Biochemist: The target is a MarR-type helix-turn-helix domain protein from Actinomycetes, and the binder is an 80-residue minibinder.

Target sequence: MVDTTPHPDGLLRFPTYVLGLLHKASHAEAGSSLRDHWVLVCLDEERDLSQQQLSDALRIDRSDVVRLIDGLESAGYVVRQRDSHDRRRYQLSITPAGRAQRKRVDRQIEQAQDRVLAALDPAEREQLHRLALKALGHPES

Starting binder: SLRPLVASLFNGGFNDPKRAKAEIRDFRRIVREAARQSSSETLEFLEDLAEVAAEMYPDFAEDFREILEEVRRYLRELSQ

Modelled complex:
């Protein structure tokens, strides 16, 4: 459901405030842990991730990273394996179930976006996405 | 539950043909149970899992494709 709470005109004049409302609405509609999904996407794209890199990227402390990884491993979505080049380290790998879960959450995010952006046609949605990427300094594709 | 199936897939159980046959049989059983419970959410996850497994384990790709066809058939029936 799109947030229909009245917001003061003094805040709606700020595009970044408005984009924040769209993000919050999409997050509420998706119903899944975005931190879990972020990790699964990175591993599915074959990026090696250390616990320190996760702590830095997600801006959470090390104990929260441990709990995050423990939860993913307990669910069967990732495994810890000793690094073949440094046996004192563990490397995270995504499992087939983890890839399936990533696909499921991708669909949940897409469905949430369809509901949140229902007032926009496909060309308007594409333009919104392109302009947001441009503002963030990411390549347009 | 999906846990024994997930454990087999990530533990490499599909590299042992004897164990693989048993795990594929269990996969089919779980698909039928999800269908009996009319759980489209579970069937959609099983569809994704079967697709990934077919790609990761080519020696069993035909088995997983058969499971995919069965899952997709159940999903169509539930949507009617």
């Amino acid at each position: 459901m799109v947030d229909t709470t009245p917001h003061p005109d003094g805040l709606l004049r700020f595009p970044t405030y408005v984009l924040g409302l769209l993000h919050k609405a999409s997050h509420a509609e998706a119903g899944s842990s975005l931190r879990d999904h972020w990790v699964l996407v990175c591993l599915d794209e074959e990026r090696d991730l250390s616990q320190q890199q996760l702590s830095d990227a997600l801006r959470i402390d090390r104990s929260d990273v441990v709990r995050l990884i423990d939860g993913l491993e307990s669910a069967g979505y990732v495994v810890r394996q000793r690094d073949s080049h440094d046996r004192r380290r563990y490397q995270l790998s995504i499992t087939p179930a983890g890839r399936a879960q990533r696909k499921r959450v991708d669909r949940q995010i897409e469905q949430a976006q369809d509901r949140v952006l229902a007032a926009l046609d496909p060309a308007e949605r594409e333009q919104l996405h392109r302009l947001a990427l441009k503002a963030l300094g990411h390549p347009e594709s | 539950s999906l846990r024994p199936l997930v454990a087999s897939l990530f533990n490499g159980g599909f590299n042992d043909p004897k164990r693989a046959k048993a795990e594929i049989r269990d996969f089919r059983r779980i698909v039928r149970e999800a269908a009996r419970q009319s759980s489209s959410e579970t069937l959609e996850f099983l569809e994704d899992l079967a697709e990934v497994a077919a790609e990761m384990y080519p020696d069993f790709a035909e088995d997983f494709r058969e499971i995919l066809e069965e899952v997709r058939r159940y999903l169509r029936e539930l949507s009617q």

Where do they meet?

Structural biologist: Mainly along a target helix, where P96, A97 and A100 offer a nonpolar patch beside positively charged R99, K103, R104 and R107. The binder's third helix lays F45, L49, V52 and M56 on that patch, with acidic residues pairing alongside. Its first helix reaches the target's nearby G76, V79 and T95. All structures and binding effects here are computed estimates that await experimental confirmation.

Biochemist: The first candidate is N11V, replacing a helix 1 asparagine with no steady target contact. Is predicted binding up, down or flat?

Structural biologist: Up, so this becomes the incumbent, the design on which we judge further substitutions. The valine grazes target V79, and binder F10 gains contact with target P96. A small nonpolar side chain probably suits this edge better than an amide.

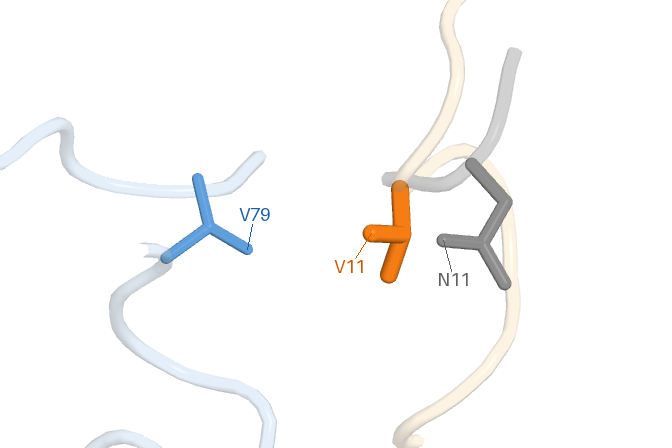
N11V near target V79, with the old side chain gray, the new one orange and the target residue blue. These views use one predicted model apiece and draw its polar contacts as dashes; some don't hold up in repeat predictions, and the text doesn't count them.

Biochemist: Binder V52, in helix 3, rests against target P96, R99 and A100. Is V52L a gain-of-affinity substitution?

Structural biologist: No, predicted affinity drops sharply, and no reliable bound arrangement emerges. Leucine reaches farther than valine and may crowd a closely fitted spot.

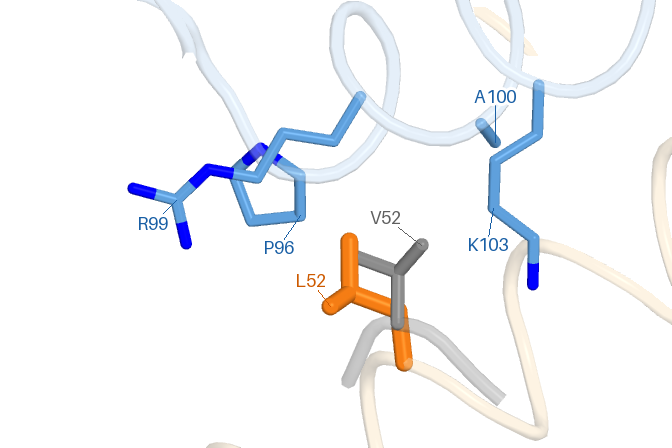
V52L with target P96, R99, A100 and K103.

Biochemist: Binder F45, on the same helix, covers target A97, A100 and Q101. Does F45M weaken or strengthen binding?

Structural biologist: It weakens predicted binding, and the binder's placement becomes uncertain. The target's small alanines leave room for a broad ring, which flexible methionine probably replaces poorly.

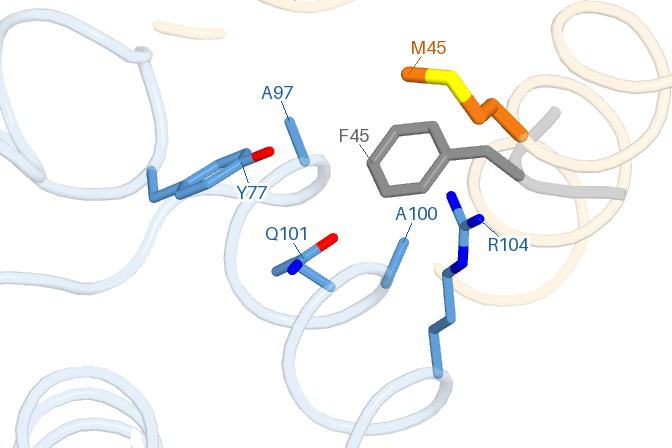
F45M with target Y77, A97, A100, Q101 and R104.

Biochemist: Take S38G, E41N and E47R together. In helix 3, binder E41 forms a salt bridge with target R104, while E47 and the loop residue S38 lack steady contacts. How does this candidate compare with the incumbent?

Structural biologist: It falls far short in predicted affinity, with no dependable binding geometry. Removing acids and adding arginine could be unfavorable near a positive surface, and glycine may loosen the loop, but these effects can't be separated.

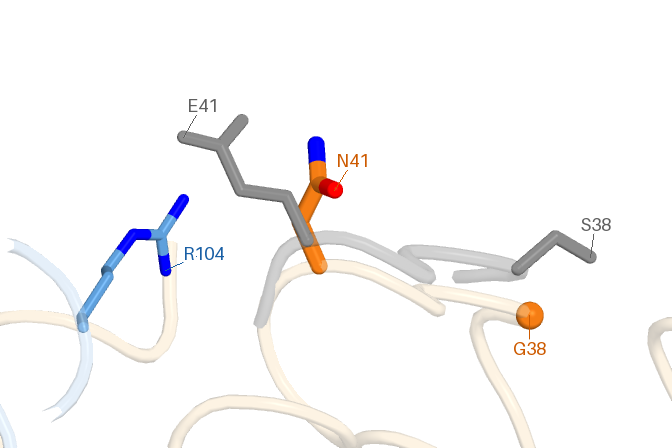
E41N and S38G, with target R104.

Biochemist: Now R3E in helix 1, with E44D and L46F in helix 3. None of the original residues consistently touches the target. Up, down or flat?

Structural biologist: Predicted binding is far up, and all three enter the incumbent. Binder E3 forms a salt bridge with target R104, which F45 now also contacts, while binder V52 loses target A100. D44 and F46 make no steady contact. The new charge pair is a plausible cause, though this candidate doesn't isolate it.

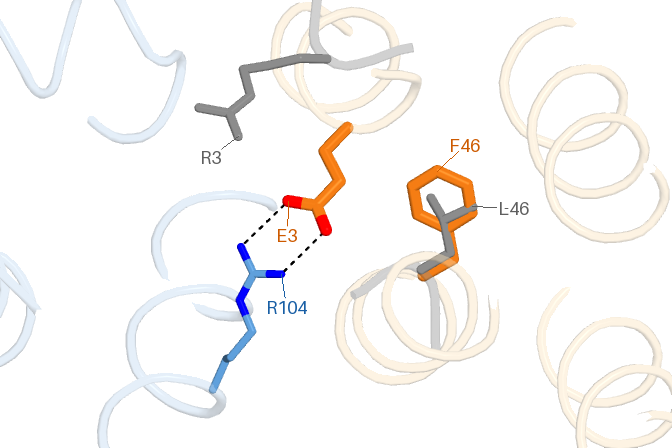
R3E and L46F, with target R104.

Biochemist: E3D changes the glutamate paired with target R104. Does it gain affinity?

Structural biologist: No, computed affinity falls steeply. Aspartate finds no lasting partner, and binder F45 loses R104 too, although binder L2 picks up target Y77. The charge is the same but the side chain is one carbon shorter, suggesting that reach matters.

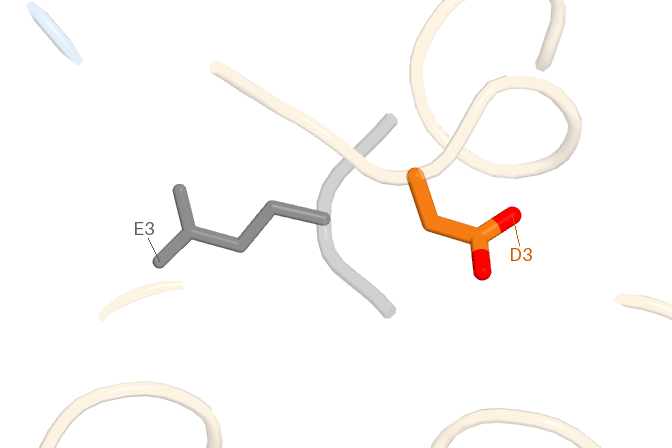
E3D, with the old binder laid onto the new pose.

Biochemist: Consider E3Q, F45L and V52I. Binder E3 pairs with target R104, F45 covers A97, A100, Q101 and R104, and V52 meets P96 and R99. Does the combination weaken or strengthen binding?

Structural biologist: It greatly weakens modelled binding, leaving the complex poorly defined. A charge and an aromatic ring disappear while position 52 grows, and any of these could contribute.

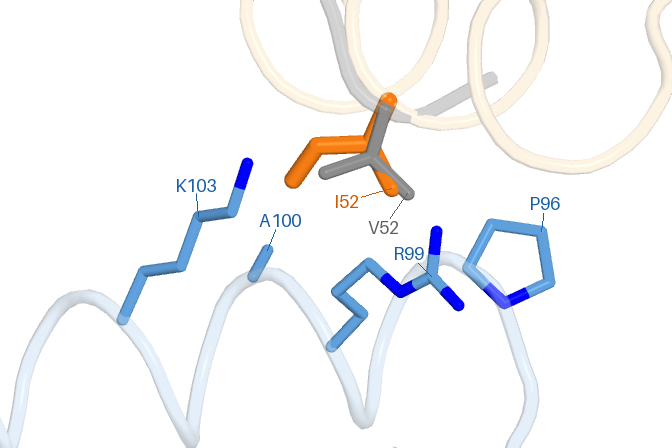
V52I with target P96, R99, A100 and K103.

Biochemist: In the incumbent, V11 sits against target G76 and V79. How does V11M compare?

Structural biologist: Its predicted affinity falls well short. Methionine only brushes target E73, G76 and V79. Target R104 loses binder E3 and F45 and pairs with E41 instead. The longer side chain may disturb how helix 1 sits.

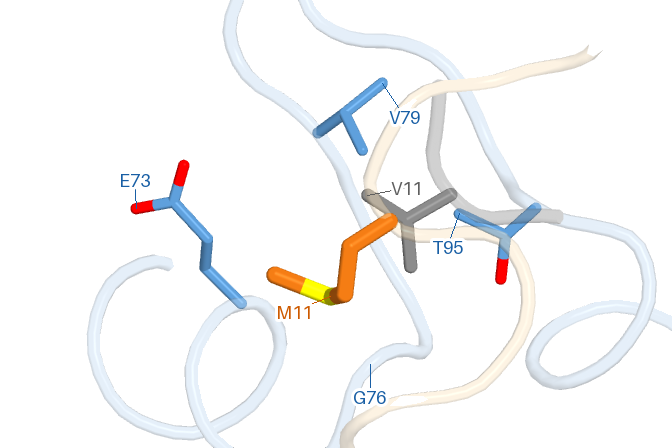
V11M with target E73, G76, V79 and T95.

Biochemist: F45W enlarges the ring lying over target A97, A100, Q101 and R104. Is binding up, down or flat?

Structural biologist: Down, in the prediction. Tryptophan keeps A97, A100 and R104 but loses Q101. Being aromatic seems insufficient, and phenylalanine's size and shape probably fit better.

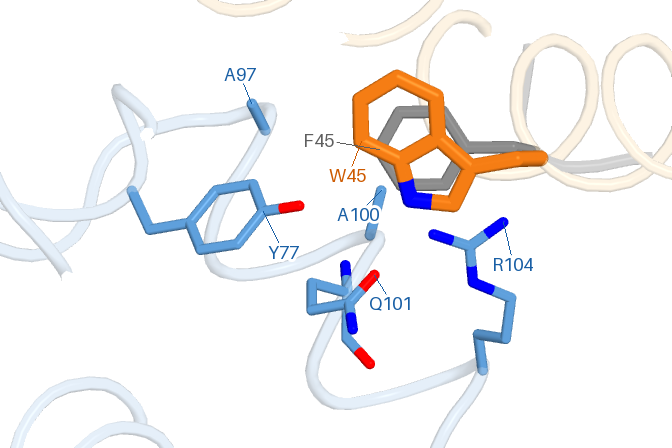
F45W with target Y77, A97, A100, Q101 and R104.

Biochemist: Binder F10, V52 and the loop residue Y57 all touch target P96, and V52 also meets R99. Do F10Y, V52A and Y57D together gain affinity?

Structural biologist: No, expected affinity is much lower. A52 keeps its partners, but Y10 and D57 have no steady ones. Binder E3 loses target R104 and F45 loses A97, while binder V6 gains target Y77 and E55 pairs with R99. Losing aromatic cover around the proline may be costly, though no single substitution can be blamed.

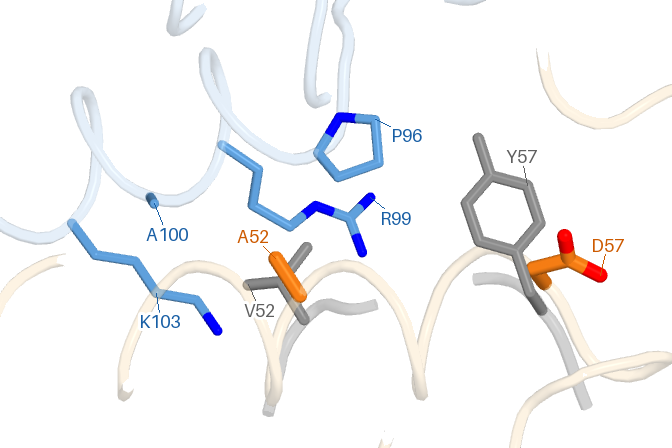
V52A and Y57D with target P96, R99, A100 and K103.

Biochemist: V11L replaces the valine against target G76 and V79. Does it weaken or strengthen binding?

Structural biologist: It weakens predicted binding considerably. Leucine settles against target T95 instead. Taken with asparagine and methionine, this suggests the position needs a side chain that is both nonpolar and compact.

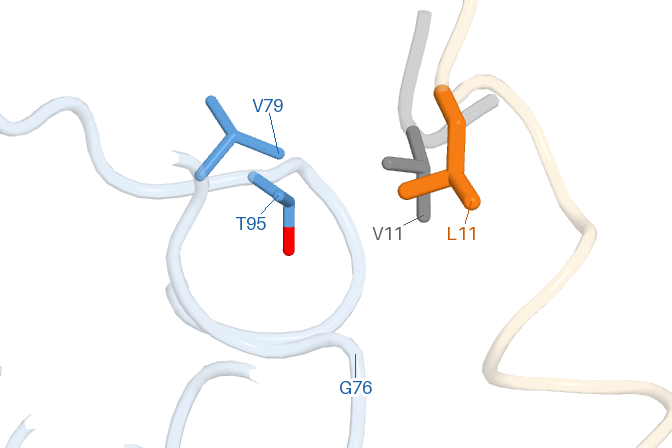
V11L with target G76, V79 and T95.

Biochemist: Binder E66, in helix 4, has no regular target partner. How does E66S compare with the incumbent?

Structural biologist: It matches closely in predicted affinity and isn't carried forward. Serine has no regular partner either, which probably explains the indifference.

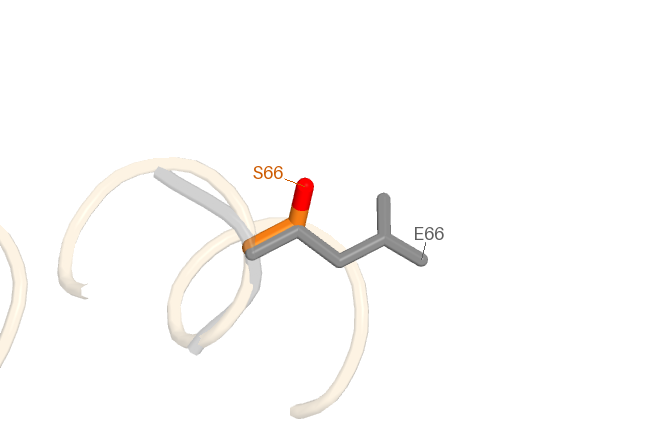
E66S, with no target residue close enough to draw.

Biochemist: Now F45L alone, replacing the ring on target A97, A100, Q101 and R104. Up, down or flat?

Structural biologist: Computed binding is far down, without a trustworthy placement. Leucine is hydrophobic, but probably can't reproduce the ring's broad, flat contact. This substitution alone could account for the earlier decline with E3Q and V52I, without clearing either of them.

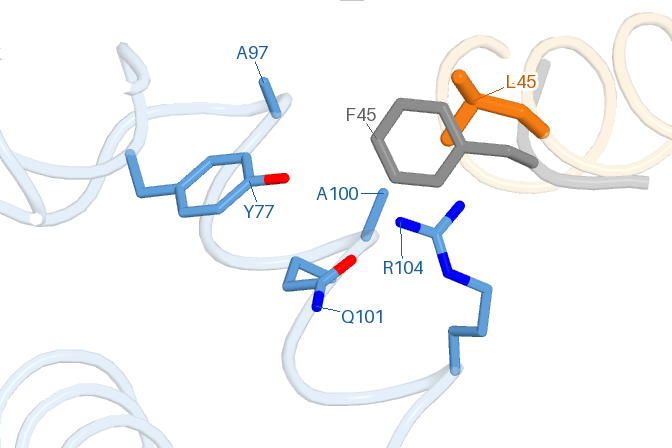
F45L with target Y77, A97, A100, Q101 and R104.

Biochemist: Suppose A7I and L49I accompany F45L. Besides those F45 contacts, binder A7 in helix 1 skims target A75, G76 and A97, and binder L49 in helix 3 lies on P96, A97 and A100. Does affinity improve?

Structural biologist: No, it is predicted to fall heavily. Binder I7 presses on target G76 and A97, but L45 has no steady contact and I49 keeps only A97. Binder E3 loses target R104 and D48 loses A100, while binder V52 gains A100 and E55 pairs with K103. The added contacts apparently can't replace the central packing.

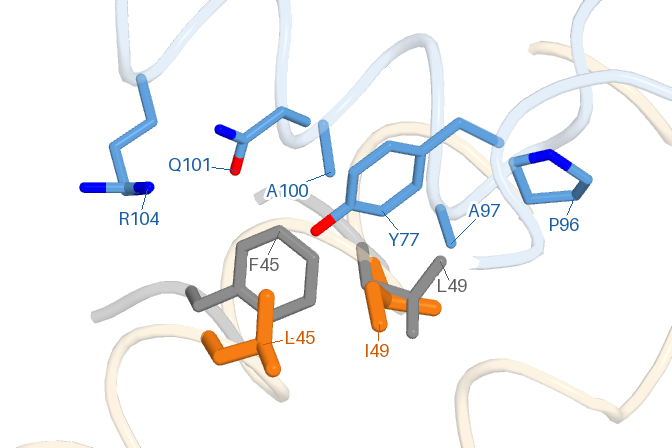
F45L and L49I with target residues including P96, A97, A100 and R104.

Biochemist: Binder F10 leans on target P96. Does F10V weaken or strengthen binding?

Structural biologist: It sharply weakens modelled binding. Valine only grazes target V79 and T95, and binder F45 loses target A97. Valine is probably too short to cover the proline.

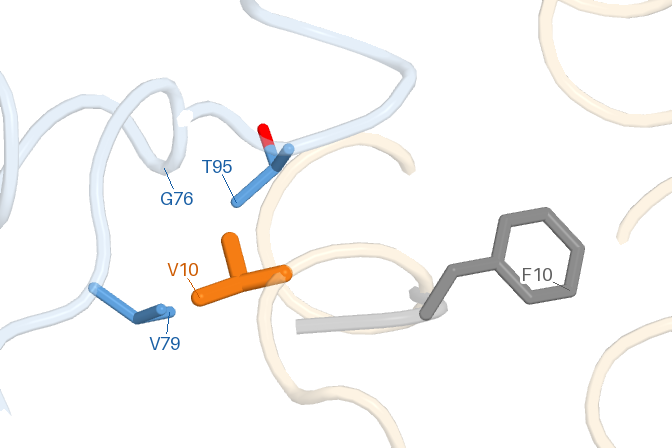
F10V with target G76, V79 and T95, the old binder laid onto the new pose.

Biochemist: Binder D26, in helix 2, makes no sustained target contact. How does D26A compare?

Structural biologist: It outperforms the incumbent in predicted affinity and takes its place. Alanine makes no sustained contact either, so the contacts don't explain the gain. Its greater preference for helices might steady the binder's fold.

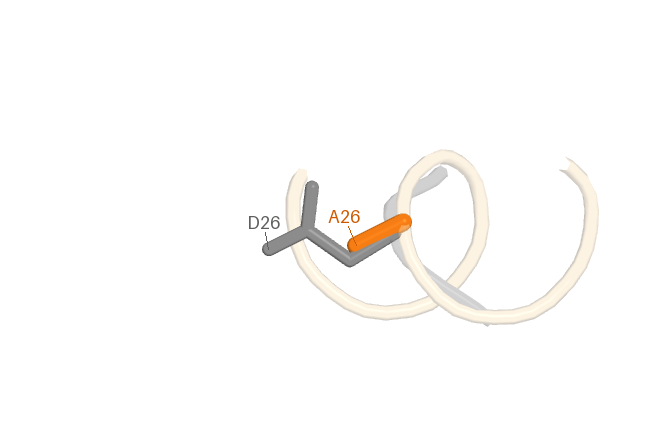
D26A, with no target residue close enough to draw.

Biochemist: Binder M56, in helix 3, rests on target P96 and R99. After M56E, is binding up, down or flat?

Structural biologist: About flat in the prediction, so methionine stays. Glutamate forms a salt bridge with R99, and binder V52 gains target K103. The charge pair may offset the lost packing on P96.

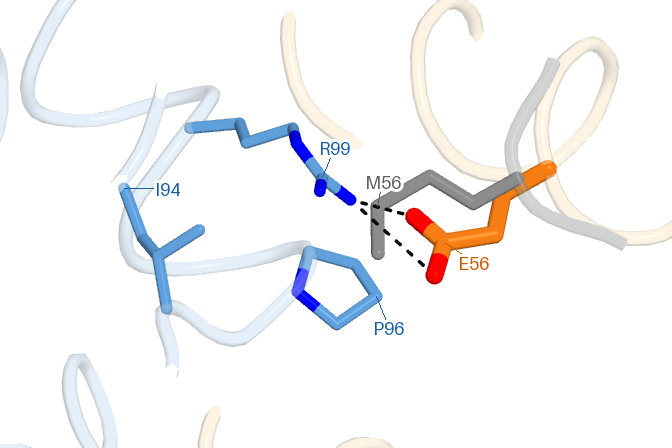
M56E with target I94, P96 and R99.

Biochemist: Binder S8 in helix 1 and K21 in helix 2 lack steady contacts, and E41 now only brushes target R104. Do S8A, K21R and E41N together gain affinity?

Structural biologist: No, predicted affinity is much reduced, and the bound position is uncertain. Both candidates containing E41N fare badly, which casts suspicion on it, but it never appears alone.

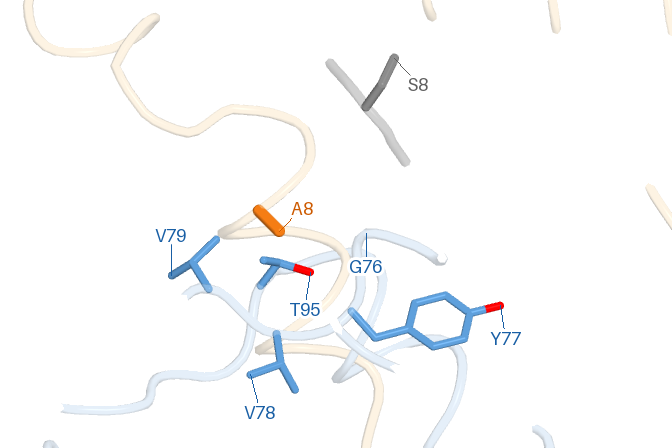
S8A with target G76, Y77, V78, V79 and T95, the variant laid onto the earlier design's pose.

Biochemist: Which design is best overall?

Structural biologist: The one carrying R3E, N11V, D26A, E44D and L46F. It is predicted to bind far better than the start, with a confidently modelled interface.

Final binder: SLEPLVASLFVGGFNDPKRAKAEIRAFRRIVREAARQSSSETLDFFEDLAEVAAEMYPDFAEDFREILEEVRRYLRELSQ

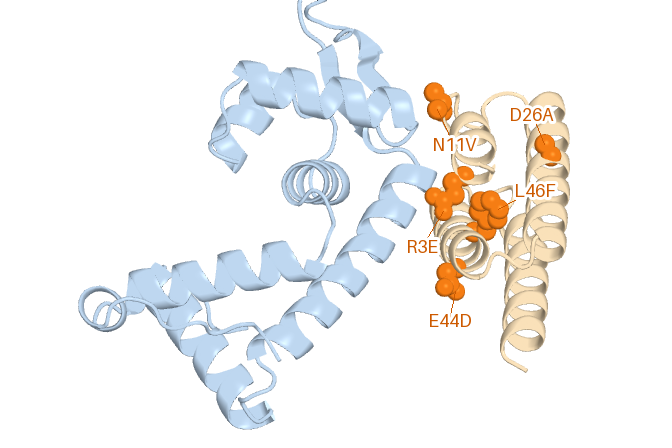
The final complex, with the target pale blue, the binder pale orange and side chains that differ from the start as orange spheres.

Biochemist: What does this target want from a binder?

Structural biologist: The predictions favor closely fitted nonpolar packing over target P96, A97 and A100. Binder position 45 prefers phenylalanine to methionine, tryptophan and especially leucine. Binder F10, L49, V52, M56 and Y57 surround the proline, with phenylalanine favored over valine at 10 and valine over leucine at 52. Position 56 also accepts glutamate, while position 11 favors compact valine against target G76 and V79.

Around that patch, they favor acids that can reach the target's positive side chains: binder E3 to R104, D48 to R107 and E51 to K103, although no substitution probes 48 or 51. They argue against shortening the acid at 3, lengthening the valines at 11 and 52, or giving up the phenylalanines at 10 and 45.